# Fitting a nanobody to the strands and loop of a response regulator

This site asks a binder to satisfy two kinds of chemistry at once. On the target, a DNA-binding response regulator from Hyphomicrobiales, hydrophobic strand residues flanked by arginines lie beside a long loop rich in proline, glycine and small polar residues. A nanobody that covers both must bury nonpolar surface while replacing the hydrogen bonds that the loop would otherwise make with water.

Target sequence: MDEPSGGARILVVVPDAPIRQSLRFVLEAEGYGVLSLDQLPSPTTPGPGNDAGFDCAVVDEDTIASLPGGWQRLRSSGLPLILLVDRLGDGAVDGVRSVQKPLLGSALIEAVRISLRDRDHRPNGAAT

Starting nanobody: EVQLVESGGGLVQAGGSLRLSCVASGITSDNYLIAWYRQPPGNERDWVATIYDDSTFYADSVKGRFTVSRDNAKNTLYLQMNSLEPEDTATYYCWDYWDDIWGQGTLVTVSS

A model of the two together, with the target as the first chain:
């Protein structure tokens, strides 16, 4: 899957360059458009569509400690989020699926597919 | 402080081409995430394209017709718009994601 068009657009925020490049490769092979960053973005403006055109975000938990306000604004944007964690289950974030590093292949792809599907099929009013 | 100034808008016939510029000043890093949005008359702003480093994304409605690029020496981003349609009529804005700053916009009118 190396078609450049038609797929969902995934934001990847991962400080470690080898992991970031591996995620880009895996996601692009599935047909997703990928933009990868090494740090969380600044707070976005209020309003619809201020997600720079992304459909889902994959965020390394290590970036949250450095800018917790950016994480909270990303959570409130309505964008489906997947959190990459070193250890599953320690402090689950409600409404946010976790994938354990370094097991980032098919588990990540499944998490992305489910997150995009769940946004489309579930009432949004219970999660904030 | 970051400031963004769009230019290059105007009146163009359907099927024509136009290149918009976004001059950025006060940028705090070599790679900045800029998005182009457009606001058709009487409607909400719609995302058009995003550029960061060498990565670019496009809305489906413009894919294959619009190209975003940058010239770091001039701190300028470009939106090349080809095969313009009347539905592309809008005020076009650039937006700096990192600093949450919008430009003032440049109007593009595509006549049929």
């Amino acid at each position: 899957m190396d078609e450049p068009s038609g797929g969902a657009r995934i934001l990847v925020v991962v400080p470690d360059a080898p992991i970031r490049q591996s995620l880009r490769f895996v996601l692009e092979a599935e047909g997703y458009g990928v933009l990868s960053l090494d740090q969380l973005p600044s707070p976005t403006t209020p309003g619809p569509g201020n997600d720079a055109g992304f459909d889902c975000a994959v965020v390394d938990e290590d970036t949250i400690a450095s800018l917790p306000g950016g994480w909270q604004r990303l959570r409130s944007s309505g964008l489906p989020l997947i959190l990459l964690v070193d250890r599953l289950g320690d402090g689950a974030v409600d409404g946010v699926r976790s994938v354990q590093k370094p097991l980032l292949g098919s588990a990540l792809i499944e998490a992305v597919r489910i997150s995009l599907r769940d946004r489309d099929h579930r009432p949004n009013g219970a999660a904030t | 402080e970051v400031q963004l100034v769009e230019s290059g808008g105007g009146l163009v016939q359907a099927g024509g081409s136009l290149r918009l510029s976004c001059v950025a000043s006060g940028i705090t890093s070599d790679n900045y995430l800029i998005a182009w949005y457009r606001q058709p008359p009487g409607n909400e702003r719609d995302w058009v394209a995003t550029i960061y480093d060498d990565s670019t994304f496009y809305a489906d409605s413009v894919k294959g017709r619009f190209t975003v690029s940058r010239d770091n020496a001039k701190n300028t981003l470009y939106l090349q718009m080809n095969s313009l349609e009347p539905e592309d009529t809008a005020t076009y804005y650039c937006w700096d994601y990192w600093d949450d700053i919008w430009g003032q916009g440049t109007l593009v009118t595509v006549s049929s």

All structures and outcomes here are computed, with changes in binding judged from predicted complexes rather than measured at the bench. Residues are numbered sequentially along each chain, not by an antibody scheme. Substitutions are always in the binder, and each mutant is built on and compared with the reference, the best design so far.

## The CDR2 and CDR3 surfaces

The first mutant combines Y52R, Y97F and D100T. Binder Tyr52 lies against target Leu35 and Leu37, binder Tyr97 against target Pro41, and binder Asp100 touches target Thr44 while hydrogen-bonding to Thr45. The result is a predicted loss. No reliable pose emerges, and the three effects cannot be separated.

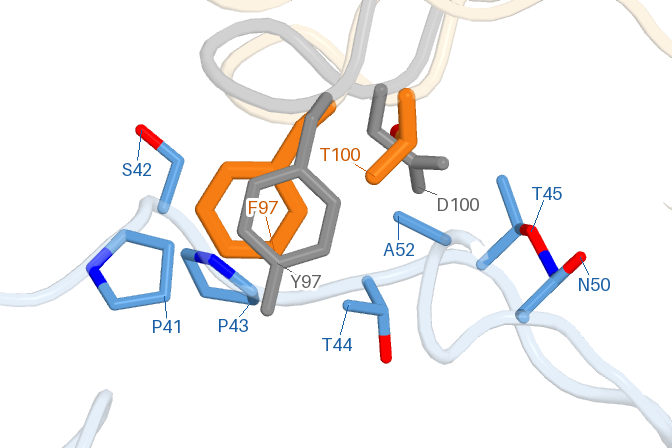
Y97F and D100T are overlaid on the reference pose near target Pro41, Thr44 and Thr45, with old side chains gray, new ones orange and target residues blue. In every panel, a dashed line is a polar contact in that particular model; the text counts only contacts that most of the models share.

D53E lengthens binder Asp53, a CDR2 residue with no steady target contact. The prediction is essentially unchanged, and the reference stays. Glutamate also finds no partner, which probably explains the indifference, although binder Tyr97 and Asp99 pick up contacts with target Ala52 and Thr44, respectively.

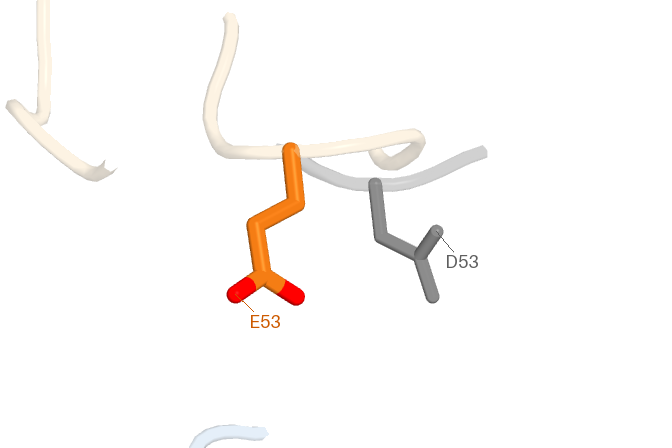
D53E is shown with no target residue close enough to draw.

S55T, F57S and Y97N come together. Binder Ser55 hydrogen-bonds to target Arg24 and touches Leu35; binder Phe57 covers target Arg9, Gly33, Val34, Leu35 and Phe54; binder Tyr97 meets target Pro41. This mutant underperforms in silico and cannot be placed confidently. Removing two aromatic rings is a plausible cause, though no single substitution can be blamed.

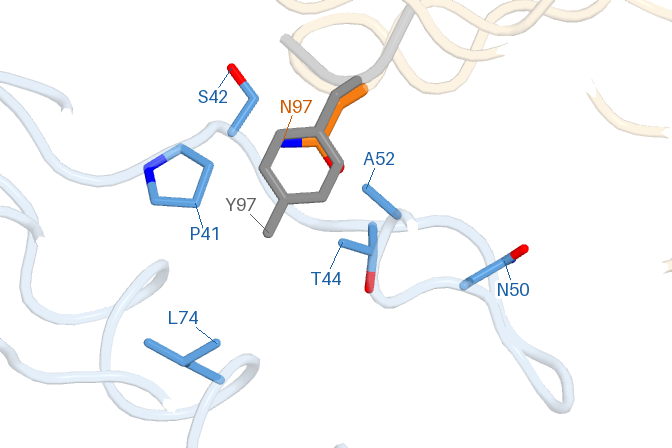
Y97N is overlaid on the reference pose near target Pro41, Asn50 and Ala52.

F57G alone removes the binder ring that spans the target patch around Arg9, Leu35 and Phe54. A predicted loss follows, with no dependable pose. Glycine presumably leaves the patch uncovered and may also loosen the binder backbone.

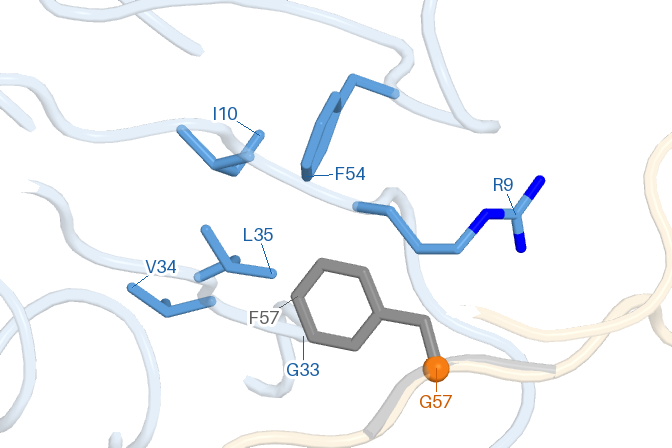
F57G is overlaid on the reference pose beside target Arg9, Leu35 and Phe54.

T50I replaces binder Thr50 in CDR2, which hydrogen-bonds to the backbone of target Ala52. It underperforms in silico, and its placement is uncertain. Isoleucine keeps the branched shape but adds bulk and lacks the hydroxyl, so it likely leaves a backbone group unpaired.

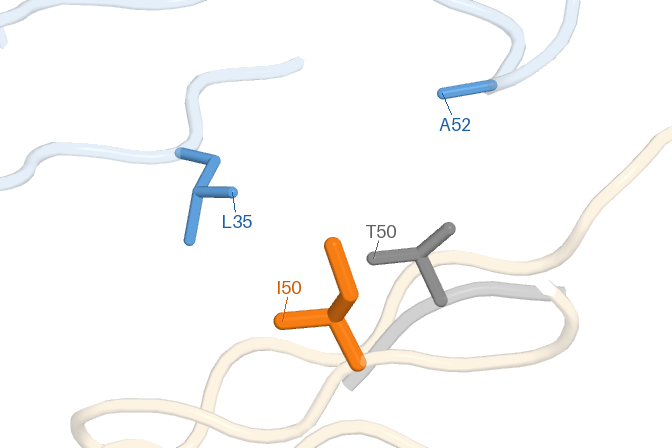
T50I is shown with target Leu35 and Ala52.

D100L puts leucine where binder Asp100, in CDR3, meets target Thr44 and hydrogen-bonds to both the backbone and side chain of Thr45. The outcome is a predicted loss. There is no trustworthy pose to inspect, but a hydrocarbon side chain cannot supply those bonds, which may account for it.

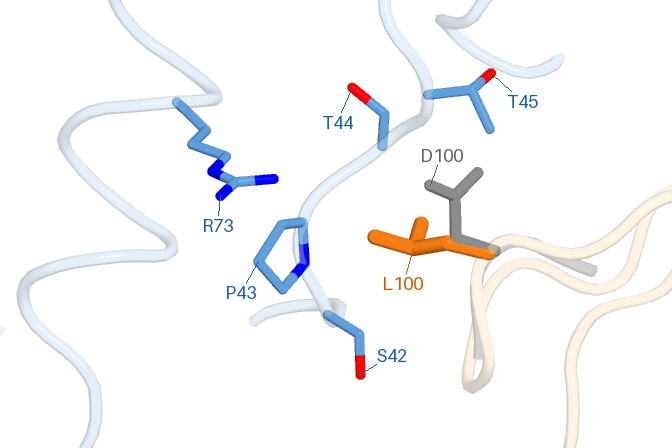
D100L is overlaid on the reference pose beside target Thr44 and Thr45.

The next mutant carries D53E, W98V and D99N. Binder Asp53 has no steady partner, while in CDR3 Trp98 rests on target Leu37 and Pro41, and binder Asp99 grazes target Ser42. The combination outperforms in silico and becomes the reference, with all three substitutions carried forward.

Binder Val98 still touches target Pro41, and its backbone now hydrogen-bonds to target Arg73 and the Ser42 backbone. Binder Glu53 remains free, and Asn99 only brushes the target. Elsewhere, binder Leu33 reaches target Phe54, and binder Lys63 no longer sits near the like charge of target Arg9. A smaller residue at 98 may let the CDR3 backbone approach more closely, but no mutant isolates that substitution.

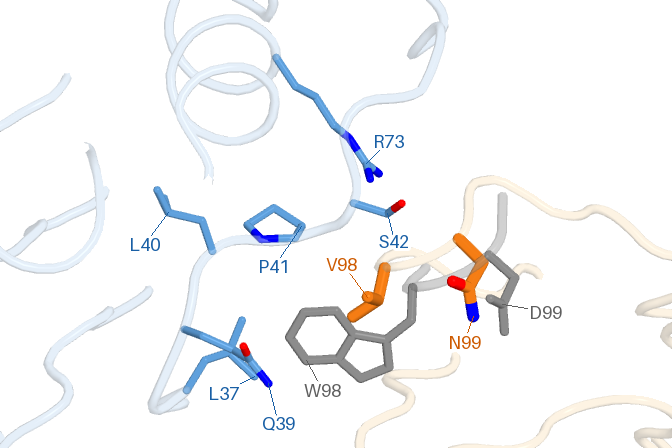
W98V and D99N are shown with target Leu37, Pro41, Ser42 and Arg73.

## The flanks near the target's arginines

S55R replaces binder Ser55, which in this reference makes only glancing contact with target Arg24. The predicted loss is large, and the complex has no convincing arrangement. A long, positive side chain beside a target arginine probably brings repulsion and crowding.

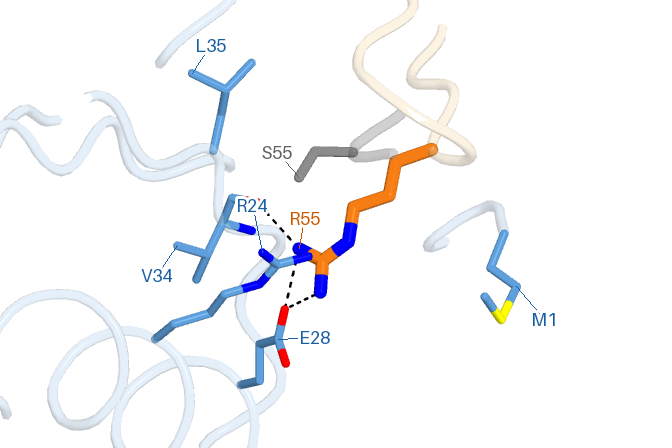
S55R is shown with target Arg24, Glu28 and Leu35.

N99H changes binder Asn99, which lightly touches target Ser42, Thr44 and Arg73. The mutant underperforms badly in silico and has no reliable pose. Such faint contacts do not explain so large an effect, though the ring may fit poorly in this part of CDR3.

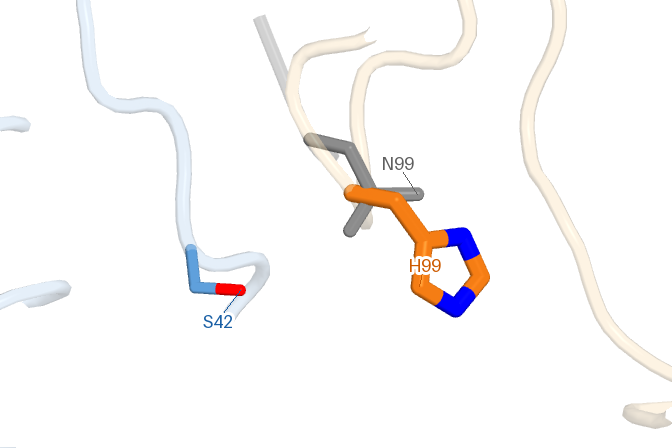
N99H is shown beside target Ser42.

## Around the target's Leu35 strand

Y52H exchanges one ring for another where binder Tyr52 lies on target Leu35. It gives a large predicted gain and joins the reference. Binder His52 keeps that contact and adds a hydrogen bond to the backbone of target Ser36. Nearby, binder Asn31 bonds to the backbone of target Asp38, and binder Glu53 forms a salt bridge with target Arg24, although some contact with target Ala52 is lost. The compact imidazole seems suited to an exposed strand, since it can cover a side chain while offering a nitrogen to the backbone.

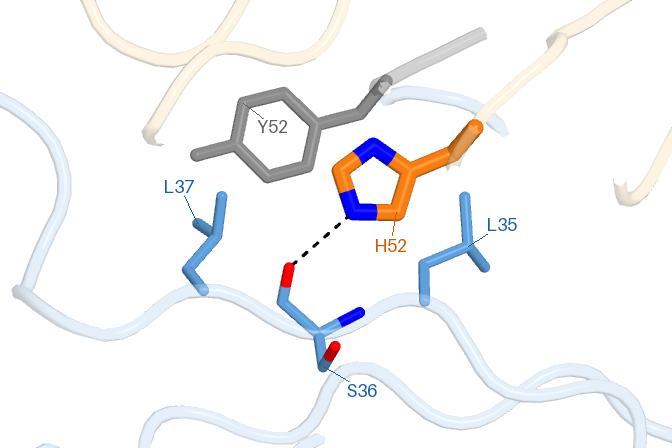
Y52H is shown with target Leu35, Ser36 and Leu37.

F57R introduces a charge where binder Phe57 now rests on target Arg9, Gly33 and Leu35. A large predicted loss results, with no credible placement. Arginine likely covers the nonpolar surface poorly and is repelled by target Arg9.

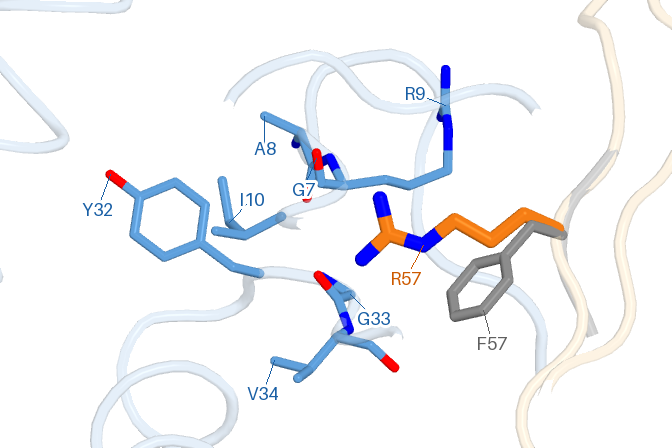
F57R is overlaid on the reference pose near target Arg9, Gly33 and Val34.

F57L offers the same target residues an aliphatic side chain in place of the ring. It underperforms by a wide margin in silico. Binder Leu57 keeps those contacts and also touches target Phe54, so its own contacts do not explain the result. Elsewhere, binder Asn31 loses its bond to target Asp38, among other shifts. The flat phenyl ring may seat the nanobody in a way that hydrophobicity alone cannot.

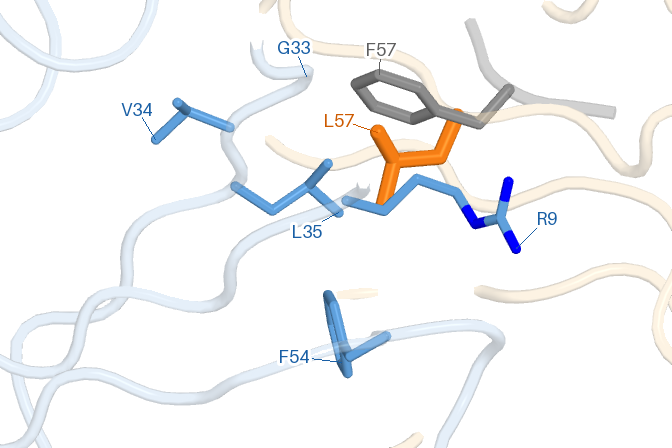
F57L is shown with target Arg9, Gly33, Leu35 and Phe54.

N31V alters CDR1, where binder Asn31 touches target Leu37 and hydrogen-bonds to the Asp38 backbone. This brings a predicted loss. Valine preserves the Leu37 contact but has no amide for the bond, and binder Val98 loses its link to target Arg73. The polar group at 31 therefore appears useful.

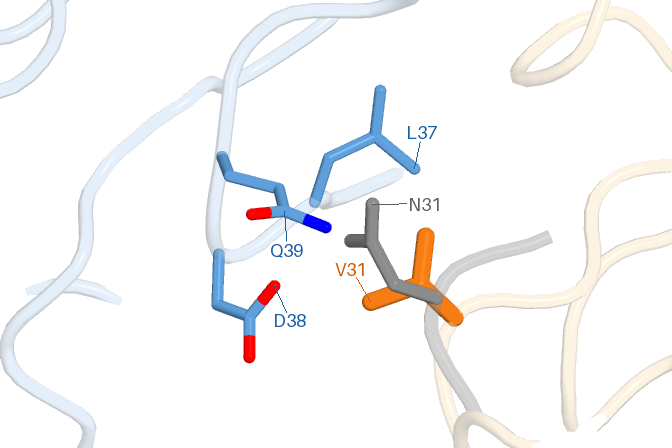
N31V is shown with target Leu37, Asp38 and Gln39.

## From the strands to the long loop

A35Y, E53S and D100S span all three CDRs. Binder Ala35 touches target Ala52, binder Glu53 pairs with target Arg24, and binder Asp100 hydrogen-bonds to target Thr44. Together they produce a large predicted loss and leave the pose unresolved. Crowding by tyrosine and weakened polar contacts are both possible, but their shares are unknown.

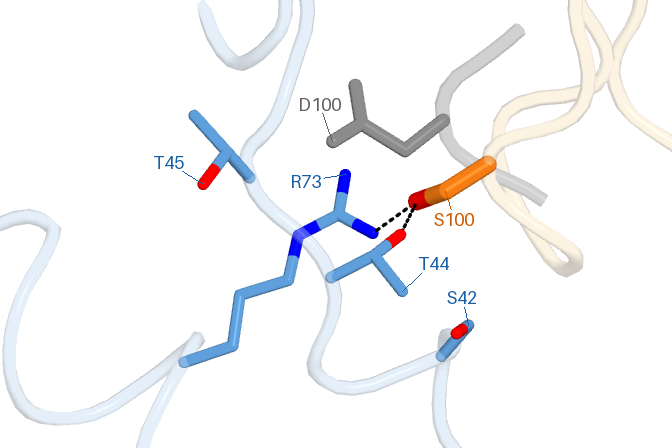
D100S is shown with target Ser42, Thr44, Thr45 and Arg73.

T56H changes binder Thr56, a CDR2 residue without a lasting target contact. The mutant is level with the reference in silico and is not kept. Histidine likewise stays out of the interface, which probably explains the tolerance.

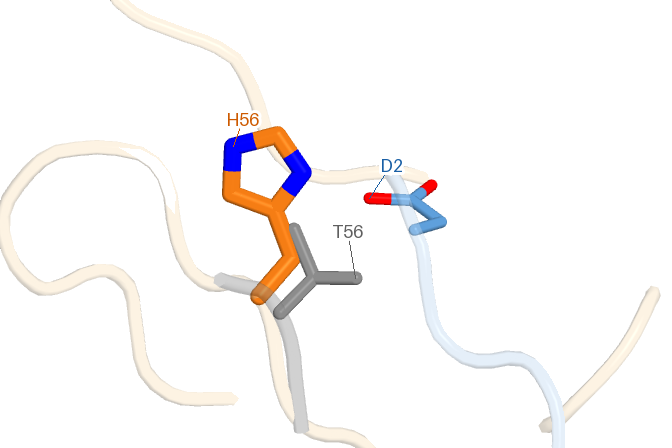
T56H is shown with target Asp2.

L33R replaces binder Leu33 in CDR1, which nestles against target Leu35 and Phe54. It underperforms sharply in silico, and no firm pose is found. The likely cost is burying a charge against hydrophobic side chains that cannot replace its surrounding water.

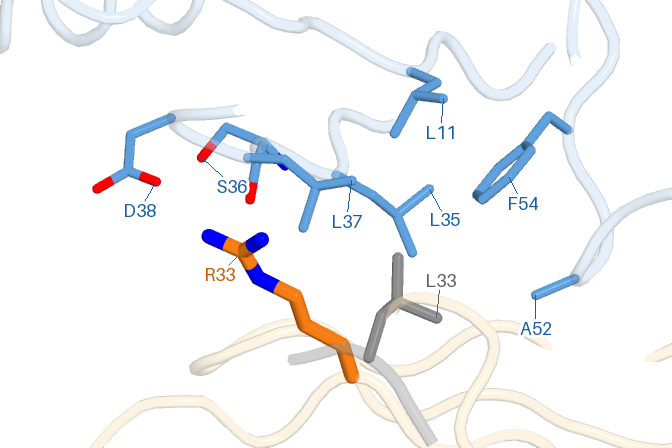
L33R is overlaid on the reference pose near target Leu11, Leu35 and Phe54.

W95S shrinks binder Trp95, a CDR3 residue lying along target Gly49, Asn50 and Asp51. Neither a gain nor a loss is predicted, so tryptophan stays. Serine makes no steady contact, while binder Tyr97 now touches target Asn50 and may partly compensate. A large side chain can evidently touch a loop without contributing much to the prediction.

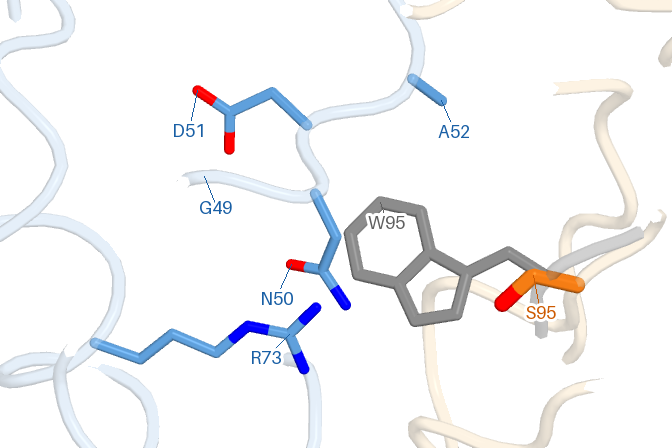
W95S is shown with target Gly49, Asn50, Asp51 and Ala52.

S55I places a branched hydrocarbon where binder Ser55 skims target Arg24. The mutant outperforms in silico and becomes the reference. Binder Ile55 settles on target Leu35, binder Asn31 gains a hydrogen bond to target Asp38, and binder Tyr37 gains one to the backbone of target Gly49. The salt bridge from binder Glu53 to target Arg24 disappears, suggesting that better nonpolar coverage and the accompanying bonds outweigh it.

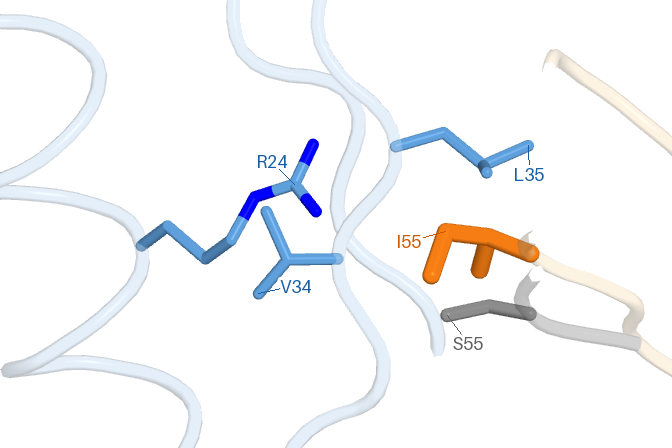
S55I is shown with target Arg24, Val34 and Leu35.

D100N neutralizes binder Asp100, which hydrogen-bonds to target Thr44 and lies against it and Pro46. The comparison shows a predicted loss. Asparagine retains these contacts and adds a bond to the Thr44 backbone, but binder Val98 loses a hydrogen bond to target Ser42. The carboxylate may help position CDR3, perhaps through attraction to nearby target Arg73.

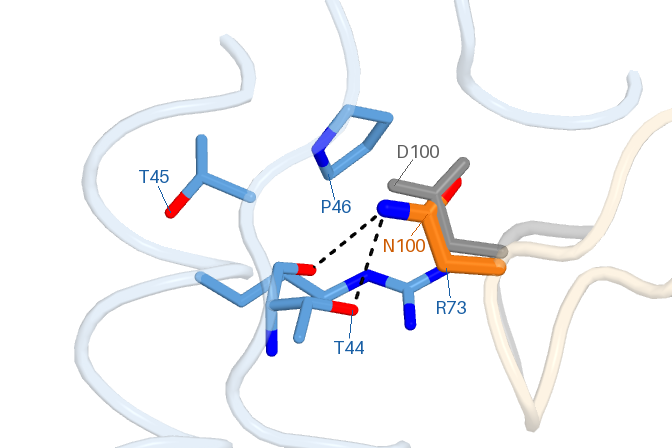
D100N is shown with target Thr44, Pro46 and Arg73.

## The whole interface

The best design carries Y52H, D53E, S55I, W98V and D99N. It far outperforms the starting nanobody in silico, and its interface is confidently predicted.

Final nanobody: EVQLVESGGGLVQAGGSLRLSCVASGITSDNYLIAWYRQPPGNERDWVATIHEDITFYADSVKGRFTVSRDNAKNTLYLQMNSLEPEDTATYYCWDYVNDIWGQGTLVTVSS

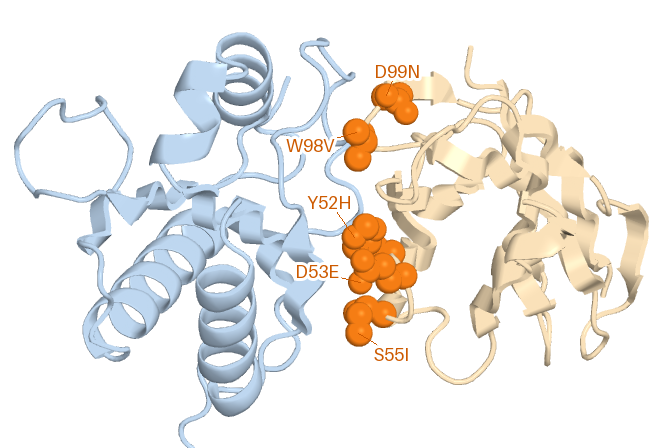
The final complex shows the target in pale blue, the binder in pale orange and the side chains that differ from the start as orange spheres.

Over the target patch around Leu35 and Phe54, the predictions favor a nonpolar cover made of binder Leu33, Ile55 and Phe57, with leucine no substitute for the ring at 57. They disfavor arginine at all three positions. Around that cover they favor compact polar side chains that can hydrogen-bond to the target, often to its backbone: binder His52 with target Ser36, binder Thr50 with target Ala52, and binder Asn31 with target Asp38.

Along the target loop, they favor binder Asp100 over both leucine and asparagine. Binder Val98 and Asn99 accompany a close backbone approach to target Ser42 and Arg73, though they are supported only in combination with Glu53, and histidine at 99 is disfavored. Binder framework residues Tyr37 and Trp47 also hold the loop in the model but remain untested, while positions 53, 56 and 95 tolerate the single substitutions tried. Above all, the predictions favor keeping positive charge off the hydrophobic patch and avoiding hydrocarbon side chains at binder positions 31, 50 and 100.